Q: What surface does the binder cover on this target, a type II toxin-antitoxin system VapC family toxin from Methanomicrobiales?

The target sequence is: MIYLDSNVFLYAILYEENSFPQVHQSKQLLSDIIRHNIQACTSILTWDEIVFVVRKKIGIDESIRTGEKFLSFPNMRFIEPDHEILTIAQDFITSYKIRPRDAIHAASAYHYGAKAFVSDDSDFDCMKEIQRVSLQDYSQ

The starting binder, a 65-residue minibinder, is: QPSEMAFTPELIAEVNRRMAEMTPAQQERVKDLMVDHEWGNPPPRTEAEVREFNRRFLEKVKALQ

Structure prediction before any mutation:
């Protein structure tokens, strides 16, 4: 099972094909999830992050549609952060001084035993509890 | 439940079969189109809407051949 951070979705939603190589890379990964029985997961809080950014950058009507599409995305497990996950996230903040939302993503991935944490944010590389894989490296 | 998919299993099988006859570049384009089609349309709510959603995507795939 692989864990996707919010930027995997945002690259596919917000940017034109030639803006960043991550746009193509994220679409390749998301298509493979749709077409195959690949076990993927993210946080239900990823909904909040995606809807907020789309609302800010595009508008309210598009954010409503995006939120609906995100929640219906196929072959995706949405992890609900509970008190146990937040306790792990607090330990990660103490040990690594990462941002709270990043800690929730990492704690969710760790708690559910994700084999890869797909993210282009190298700030996760200091964490021994998760295996970060860039979009470029995952697609190879 | 995560089992309700806008793309039907029948469409996915047909797309995968067609992709086997395509070049790597065409295959990459199908993958990008699939995600664009998923995000570019409202979630279908009826069987008729599901059928139309899948029909329109297959037309895009055929246009790449």
């Amino acid at each position: 099972m692989i864990y996707l951070d919010s930027n995997v979705f945002l690259y596919a939603i917000l940017y034109e094909e030639n803006s960043f190589p991550q746009v193509h890379q994220s679409k390749q990964l998301l298509s493979d999830i749709i077409r195959h029985n690949i076990q993927a997961c993210t946080s239900i809080l990823t909904w909040d992050e995606i809807v907020f950014v789309v609302r800010k950058k595009i508008g309210i009507d598009e954010s409503i549609r995006t939120g609906e599409k995100f929640l219906s995305f196929p072959n995706m497990r949405f992890i609900e952060p509970d008190h146990e996950i937040l306790t792990i996230a607090q330990d990660f903040i103490t040990s690594y001084k990462i941002r709270p939302r990043d800690a929730i993503h990492a704690a969710s991935a760790y708690h559910y035993g994700a084999k890869a944490f797909v993210s282009d944010d190298s700030d996760f590389d200091c964490m021994k509890e998760i295996q970060r894989v860039s979009l470029q490296d995952y697609s190879q | 439940q995560p089992s309700e998919m806008a793309f039907t299993p029948e469409l996915i099988a047909e797309v995968n079969r067609r992709m086997a006859e395509m070049t790597p570049a065409q295959q990459e384009r199908v993958k990008d189109l699939m995600v664009d089609h998923e995000w570019g349309n409202p979630p279908p709510r009826t069987e008729a809407e599901v059928r139309e959603f899948n029909r329109r995507f297959l037309e895009k795939v055929k246009a790449l051949q």

A: It covers a mostly helical surface with hydrophobic residues, including I13, L30, I34, F70 and F73, and polar ones, including H24, K27, Q28, D32, R35, E68 and K69. The binder's first helix meets target R35, its second runs across the site, and the following loop reaches target E68 and K69. Every structure and binding outcome here is computed, not measured.

Q: Each round tests a swap on the baseline, the best design so far. What does P44->L do, in the loop after the binder's second helix?

A: It is predicted to be helpful, and L44 joins the baseline. Neither proline nor leucine keeps a stable contact with the target, and binder E38 even stops resting against target K69. The contacts don't explain the gain, though a change in the loop's flexibility might.

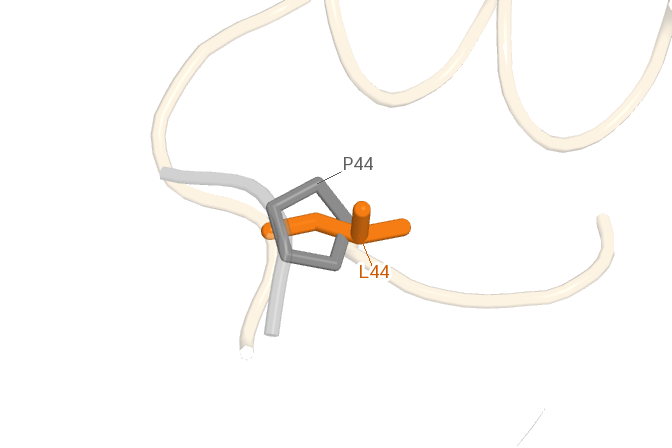
P44->L, with the old side chain in gray and the new in orange; target residues, blue in the close-ups, are too distant to appear here. Only one of the repeated predictions is pictured each time, with dashes for its possible hydrogen bonds; the text goes by what most predictions agree on, which may be fewer bonds.

Q: What about W39->E, in the second helix?

A: The calculation strongly disfavors it. W39 lies against target I13, K69, F70 and F73, and its backbone hydrogen-bonds to R65. With glutamate, the binder cannot be placed reliably. A small, charged side chain is probably a poor substitute for a broad ring in such hydrophobic surroundings.

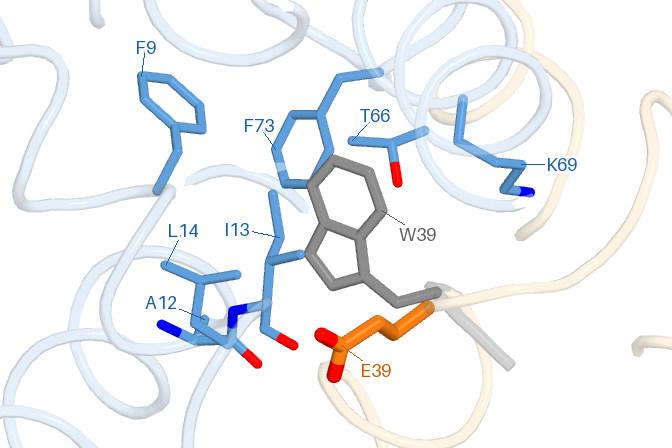
W39->E, laid onto the baseline pose, near target I13, K69 and F73.

Q: And A6->L, near the binder's N-terminus?

A: That is expected to hurt badly. Alanine only grazes target P74, and leucine finds no lasting partner. Elsewhere, binder M34 leaves target I34, E38 loses its salt bridge to target K69, and P43 leaves target E68. The extra bulk may disturb how the binder sits.

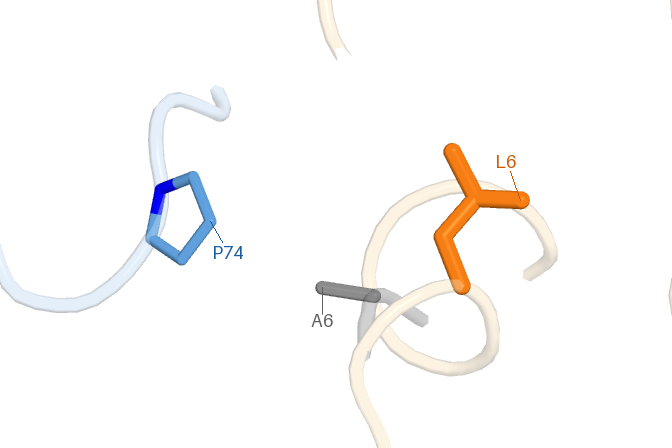
A6->L beside target P74.

Q: How does D36->V fare, in the second helix?

A: It is predicted to weaken binding. Aspartate lies against target K27 and forms a salt bridge with it, despite the nearby negative charge of target E17. Valine still touches K27 but cannot pair with its charge, which suggests the attraction is worth more than relief from E17.

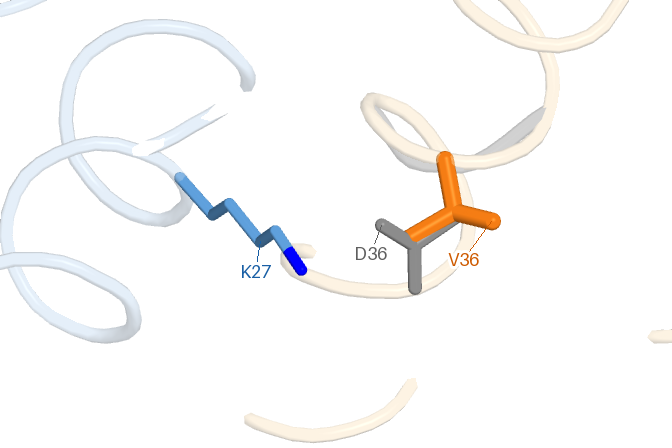
D36->V beside target K27.

Q: And D36->L, at the same position?

A: This is computed to be very unfavorable, so D36 stays. No dependable binding arrangement emerges. Like valine, leucine cannot form the salt bridge to target K27, and its longer hydrophobic side chain may be harder still to accommodate among charged neighbors.

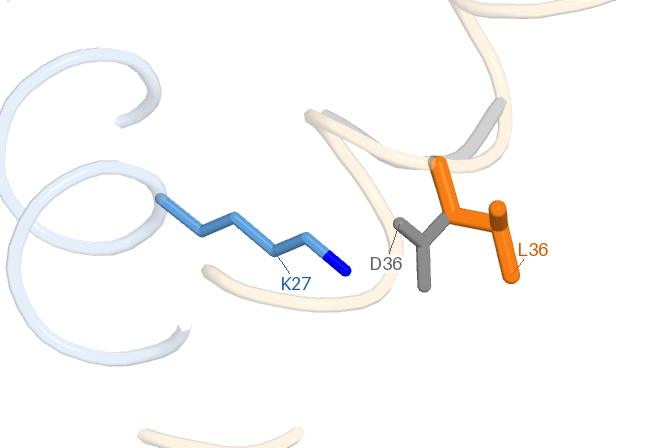
D36->L, laid onto the baseline pose, beside target K27.

Q: What happens with G40->W, at the end of that helix?

A: The swap is predicted to be very harmful. Glycine just brushes target R65, whereas tryptophan reaches I13, L30 and F73, and the binder moves. New contacts form, including a salt bridge from binder E28 to target R35, but binder F7 leaves target I34, and I12 and N16 leave R35. The ring seems to gain its place at the expense of the binder's N-terminal contacts.

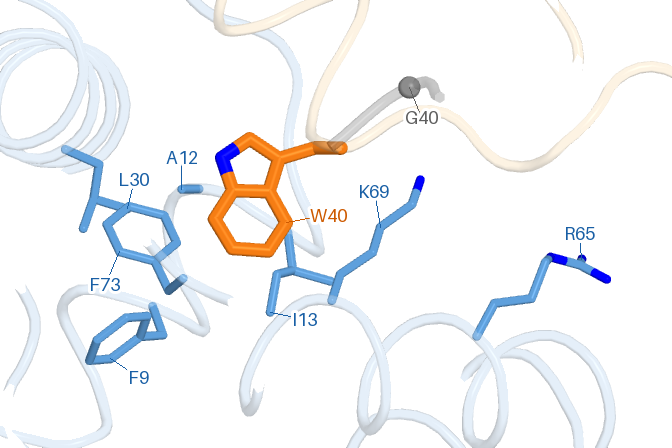
G40->W near target I13, L30, R65 and F73.

Q: What does K31->H do, earlier in the second helix?

A: It is predicted to be harmless, with no clear gain, so the baseline keeps K31. Lysine lies along target Q28 and S31 and forms a salt bridge with target D32, but sits near the positive R35. Histidine still touches Q28 and S31, and hydrogen-bonds to S31. That bond and reduced repulsion may offset the lost salt bridge, though neighboring contacts also rearrange.

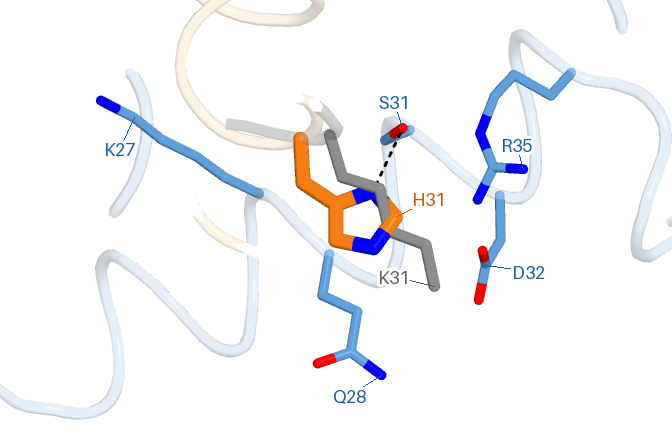
K31->H among target Q28, S31, D32 and R35.

Q: How about P43->G, in the loop?

A: Binding is predicted to weaken sharply. Proline rests against target E68 and K69, while glycine holds on to neither. The salt bridges from binder E38 to K69 and from binder R45 to E68 also disappear. Proline's rigid ring probably both supplies contact surface and keeps its neighbors in position.

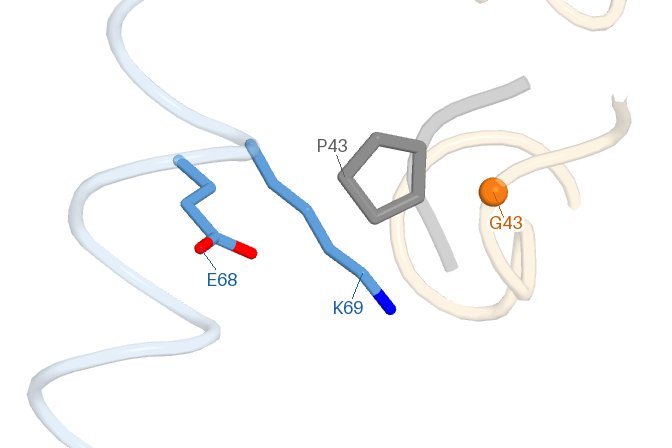
P43->G beside target E68 and K69.

Q: What is the result of W39->F?

A: It is strongly disfavored by the calculation. Phenylalanine keeps the contacts with target I13, K69 and F73 but misses F70, and binder E38 loses its backbone hydrogen bond to K69. Together with the glutamate result, this suggests the site needs tryptophan's full size as well as its hydrophobic character.

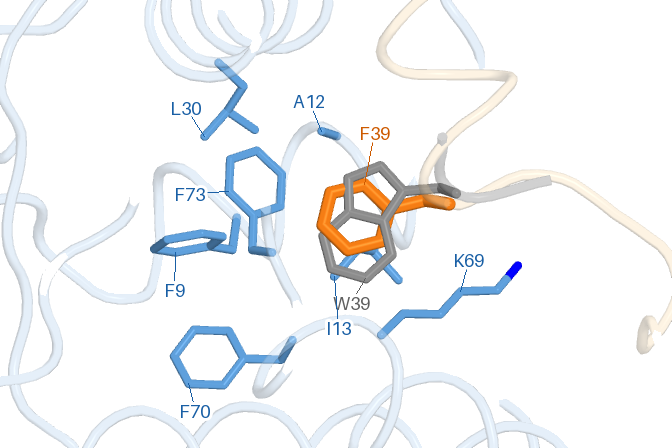
W39->F among target I13, K69, F70 and F73.

Q: And I12->Y, in the first helix?

A: It is expected to hurt a great deal. Isoleucine lies against target R35, and with tyrosine the modeled complex becomes too uncertain to read. The longer ring may not fit where the first helix meets the target.

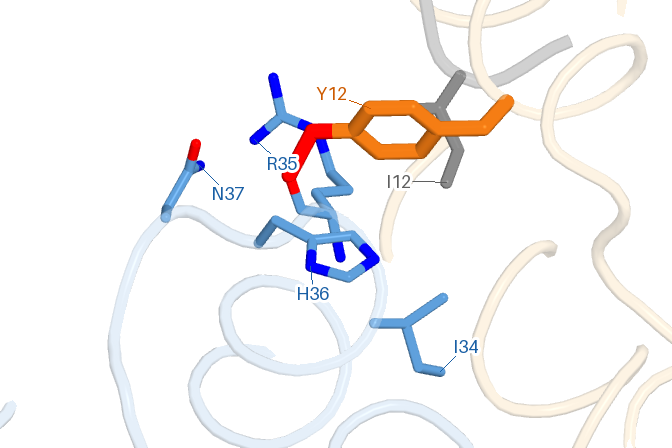
I12->Y near target I34, R35 and H36.

Q: What does K31->L do?

A: The calculation disfavors it. Leucine touches target Q28, S31 and R35, but loses the salt bridge to target D32 without gaining a hydrogen bond as histidine does. Binder M19 also leaves R35. Hydrophobic contact alone seems insufficient in this polar spot.

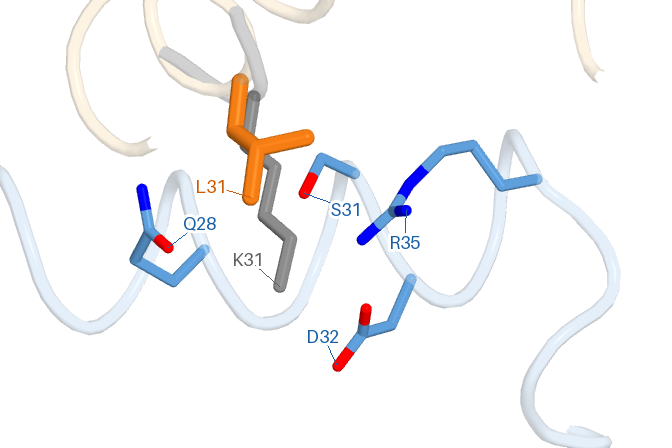
K31->L among target Q28, S31, D32 and R35.

Q: How does E28->Y fare, toward the start of the second helix?

A: It is computed to be unfavorable. Glutamate lies against target H24 and Q28, with a backbone hydrogen bond to Q28. Tyrosine retains that bond and the H24 contact but no longer nestles against Q28. A rigid ring may follow this surface less well than a flexible chain.

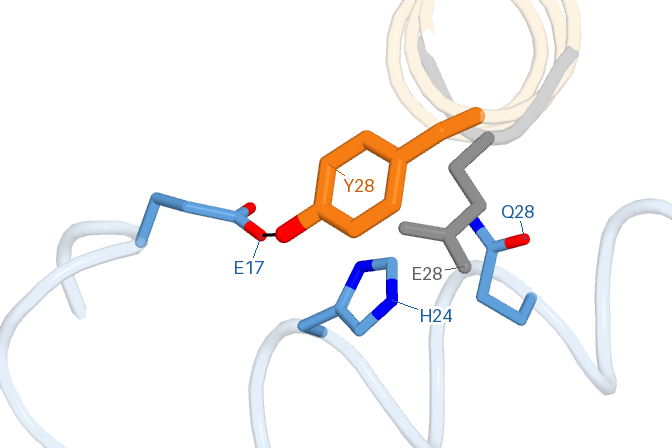
E28->Y near target E17, H24 and Q28.

Q: What about P42->Y, in the loop?

A: That is predicted to be very harmful. Proline makes only glancing contact with target K69, yet the tyrosine variant has no trustworthy placement on the target. The slight contact doesn't explain so large a loss; proline may matter for the loop's shape.

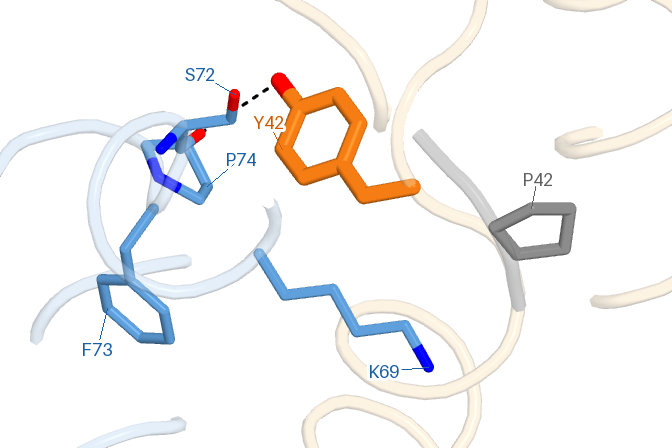
P42->Y near target K69, S72, F73 and P74.

Q: And F7->M, ahead of the first helix?

A: It is predicted to weaken binding greatly. Both side chains touch target I34, and binder M5 gains contact with target P74. Farther away, however, binder E28 stops resting on target H24, and P43 leaves target E68 and K69. The stiff aromatic ring may help seat the whole binder.

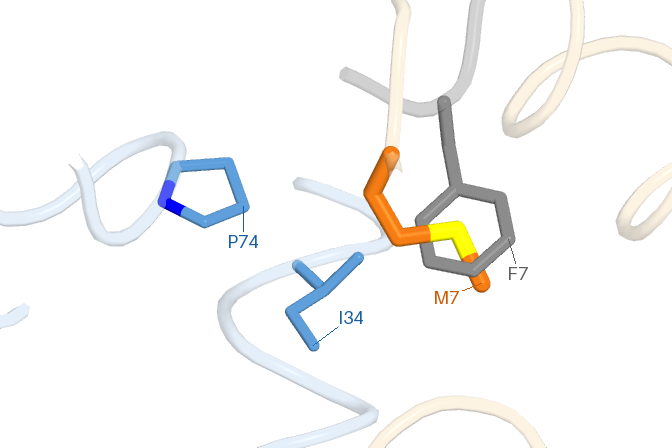
F7->M near target I34 and P74.

Q: What happens with K31->R?

A: It is expected to hurt. Arginine keeps the contacts with target Q28 and S31 and adds a hydrogen bond to Q28, but loses the salt bridge to target D32 while remaining near R35. It appears to keep the cost of a positive charge without the benefit.

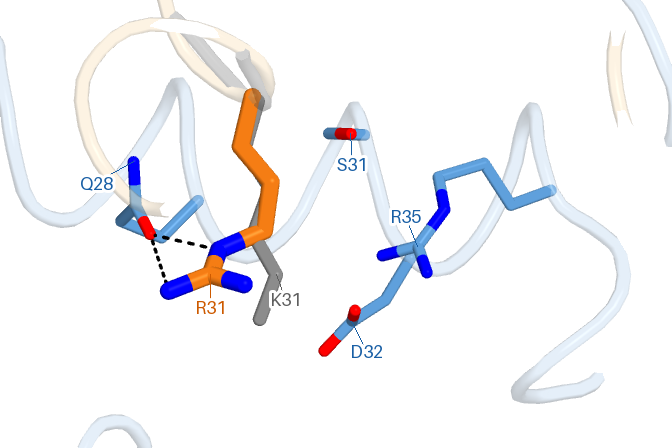
K31->R among target Q28, S31, D32 and R35.

Q: What does the calculation make of E28->L?

A: It disfavors the swap. Leucine preserves the contacts with target H24 and Q28, including the backbone hydrogen bond, so the contacts don't explain the loss. These polar neighbors may prefer glutamate's carboxylate to either leucine or tyrosine.

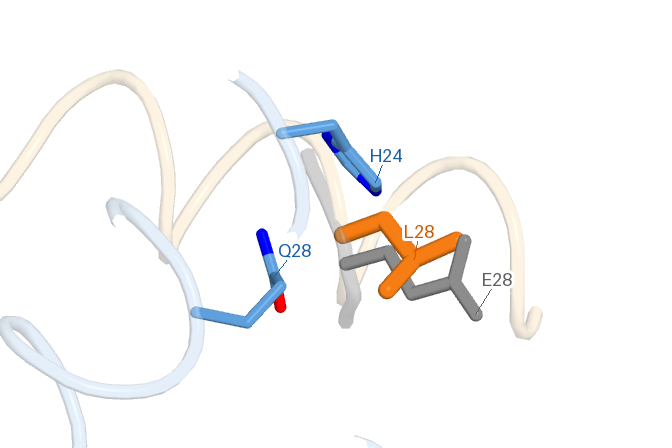
E28->L beside target H24 and Q28.

Q: How about E38->F, late in the second helix?

A: It is predicted to strengthen binding greatly, and F38 joins L44 in the baseline. Glutamate touches target F73 and holds K69 through a salt bridge and a backbone hydrogen bond. Phenylalanine gives up both bonds but lies against K69, F73 and P74. Binder M34 also gains target S31, while W39 loses its backbone bond to target R65. Covering the ring surfaces and lysine's hydrocarbon stem is probably worth more than the charge pair.

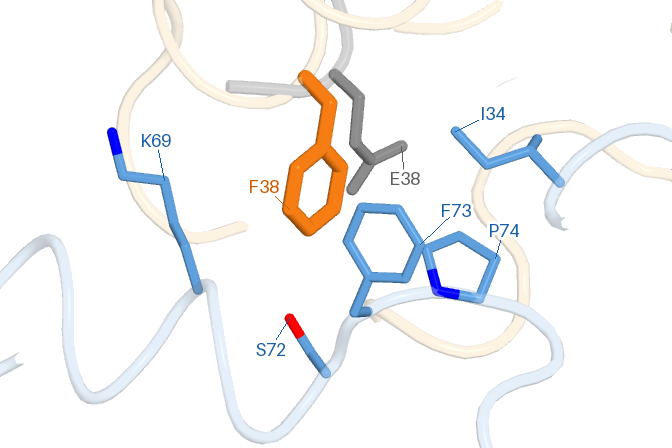
E38->F near target K69, F73 and P74.

Q: What does N16->D do, in the first helix?

A: It is computed to be highly unfavorable. Asparagine's hydrogen bond to target R35 becomes a salt bridge, and a few contacts appear elsewhere. But binder M34 leaves target S31, D36 stops lying against target K27, and P43 leaves target E68. The new charge pair may pull the binder away from a better overall fit.

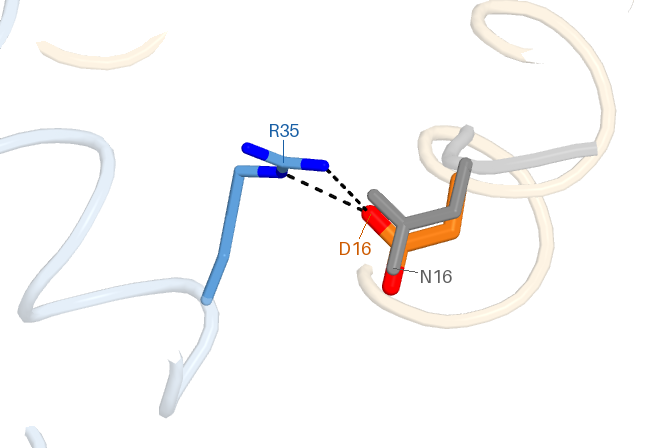
N16->D beside target R35.

Q: And E28->D?

A: It is expected to hurt severely. In this baseline, glutamate hydrogen-bonds to target H24 and lies against H24 and Q28. Aspartate, one carbon shorter, keeps only the backbone bond to Q28, and binder I12, D36 and P43 lose contacts too. All the swaps here together suggest a need for both reach and a polar tip on a flexible chain.

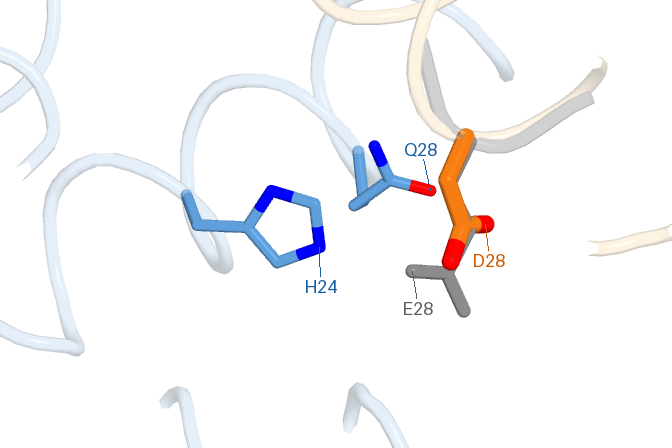
E28->D beside target H24 and Q28.

Q: Which design comes out best overall?

A: The one carrying P44->L and E38->F. It is predicted to bind much more strongly than the starting design, and its interface is modeled with confidence.

Its sequence is: QPSEMAFTPELIAEVNRRMAEMTPAQQERVKDLMVDHFWGNPPLRTEAEVREFNRRFLEKVKALQ

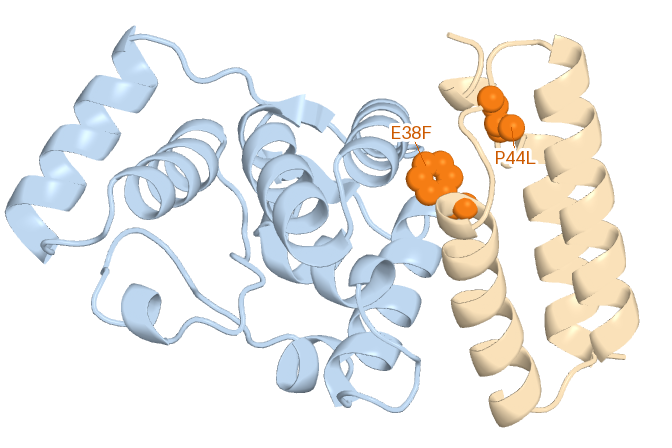
The final complex, with the target in pale blue, the binder in pale orange, and the changed side chains L44 and F38 as orange spheres.

Q: What does this target want from a binder?

A: The predictions favor large aromatic side chains on its hydrophobic patch: tryptophan at binder position 39 against target I13, K69, F70 and F73, and phenylalanine at 38 against K69, F73 and P74. They also favor phenylalanine at 7 against target I34, with isoleucine at 12 and neutral asparagine at 16 against target R35. Binder M34 and V35 contact the same target helix, but are untested.

On the polar side, they favor glutamate at 28 for target H24 and Q28, lysine or histidine at 31 near target S31 and D32, and aspartate at 36 for target K27. In the loop, they favor prolines at 42 and 43, which probably hold it against target E68 and K69, and leucine at 44 for reasons that remain unclear.

They argue against added bulk at 6, 12, 40 and 42, shorter side chains at 28 and 39, and hydrophobic replacements at 28, 31 and 36. A new salt bridge or a bigger contact is no guarantee of a predicted gain when the rest of the interface loosens.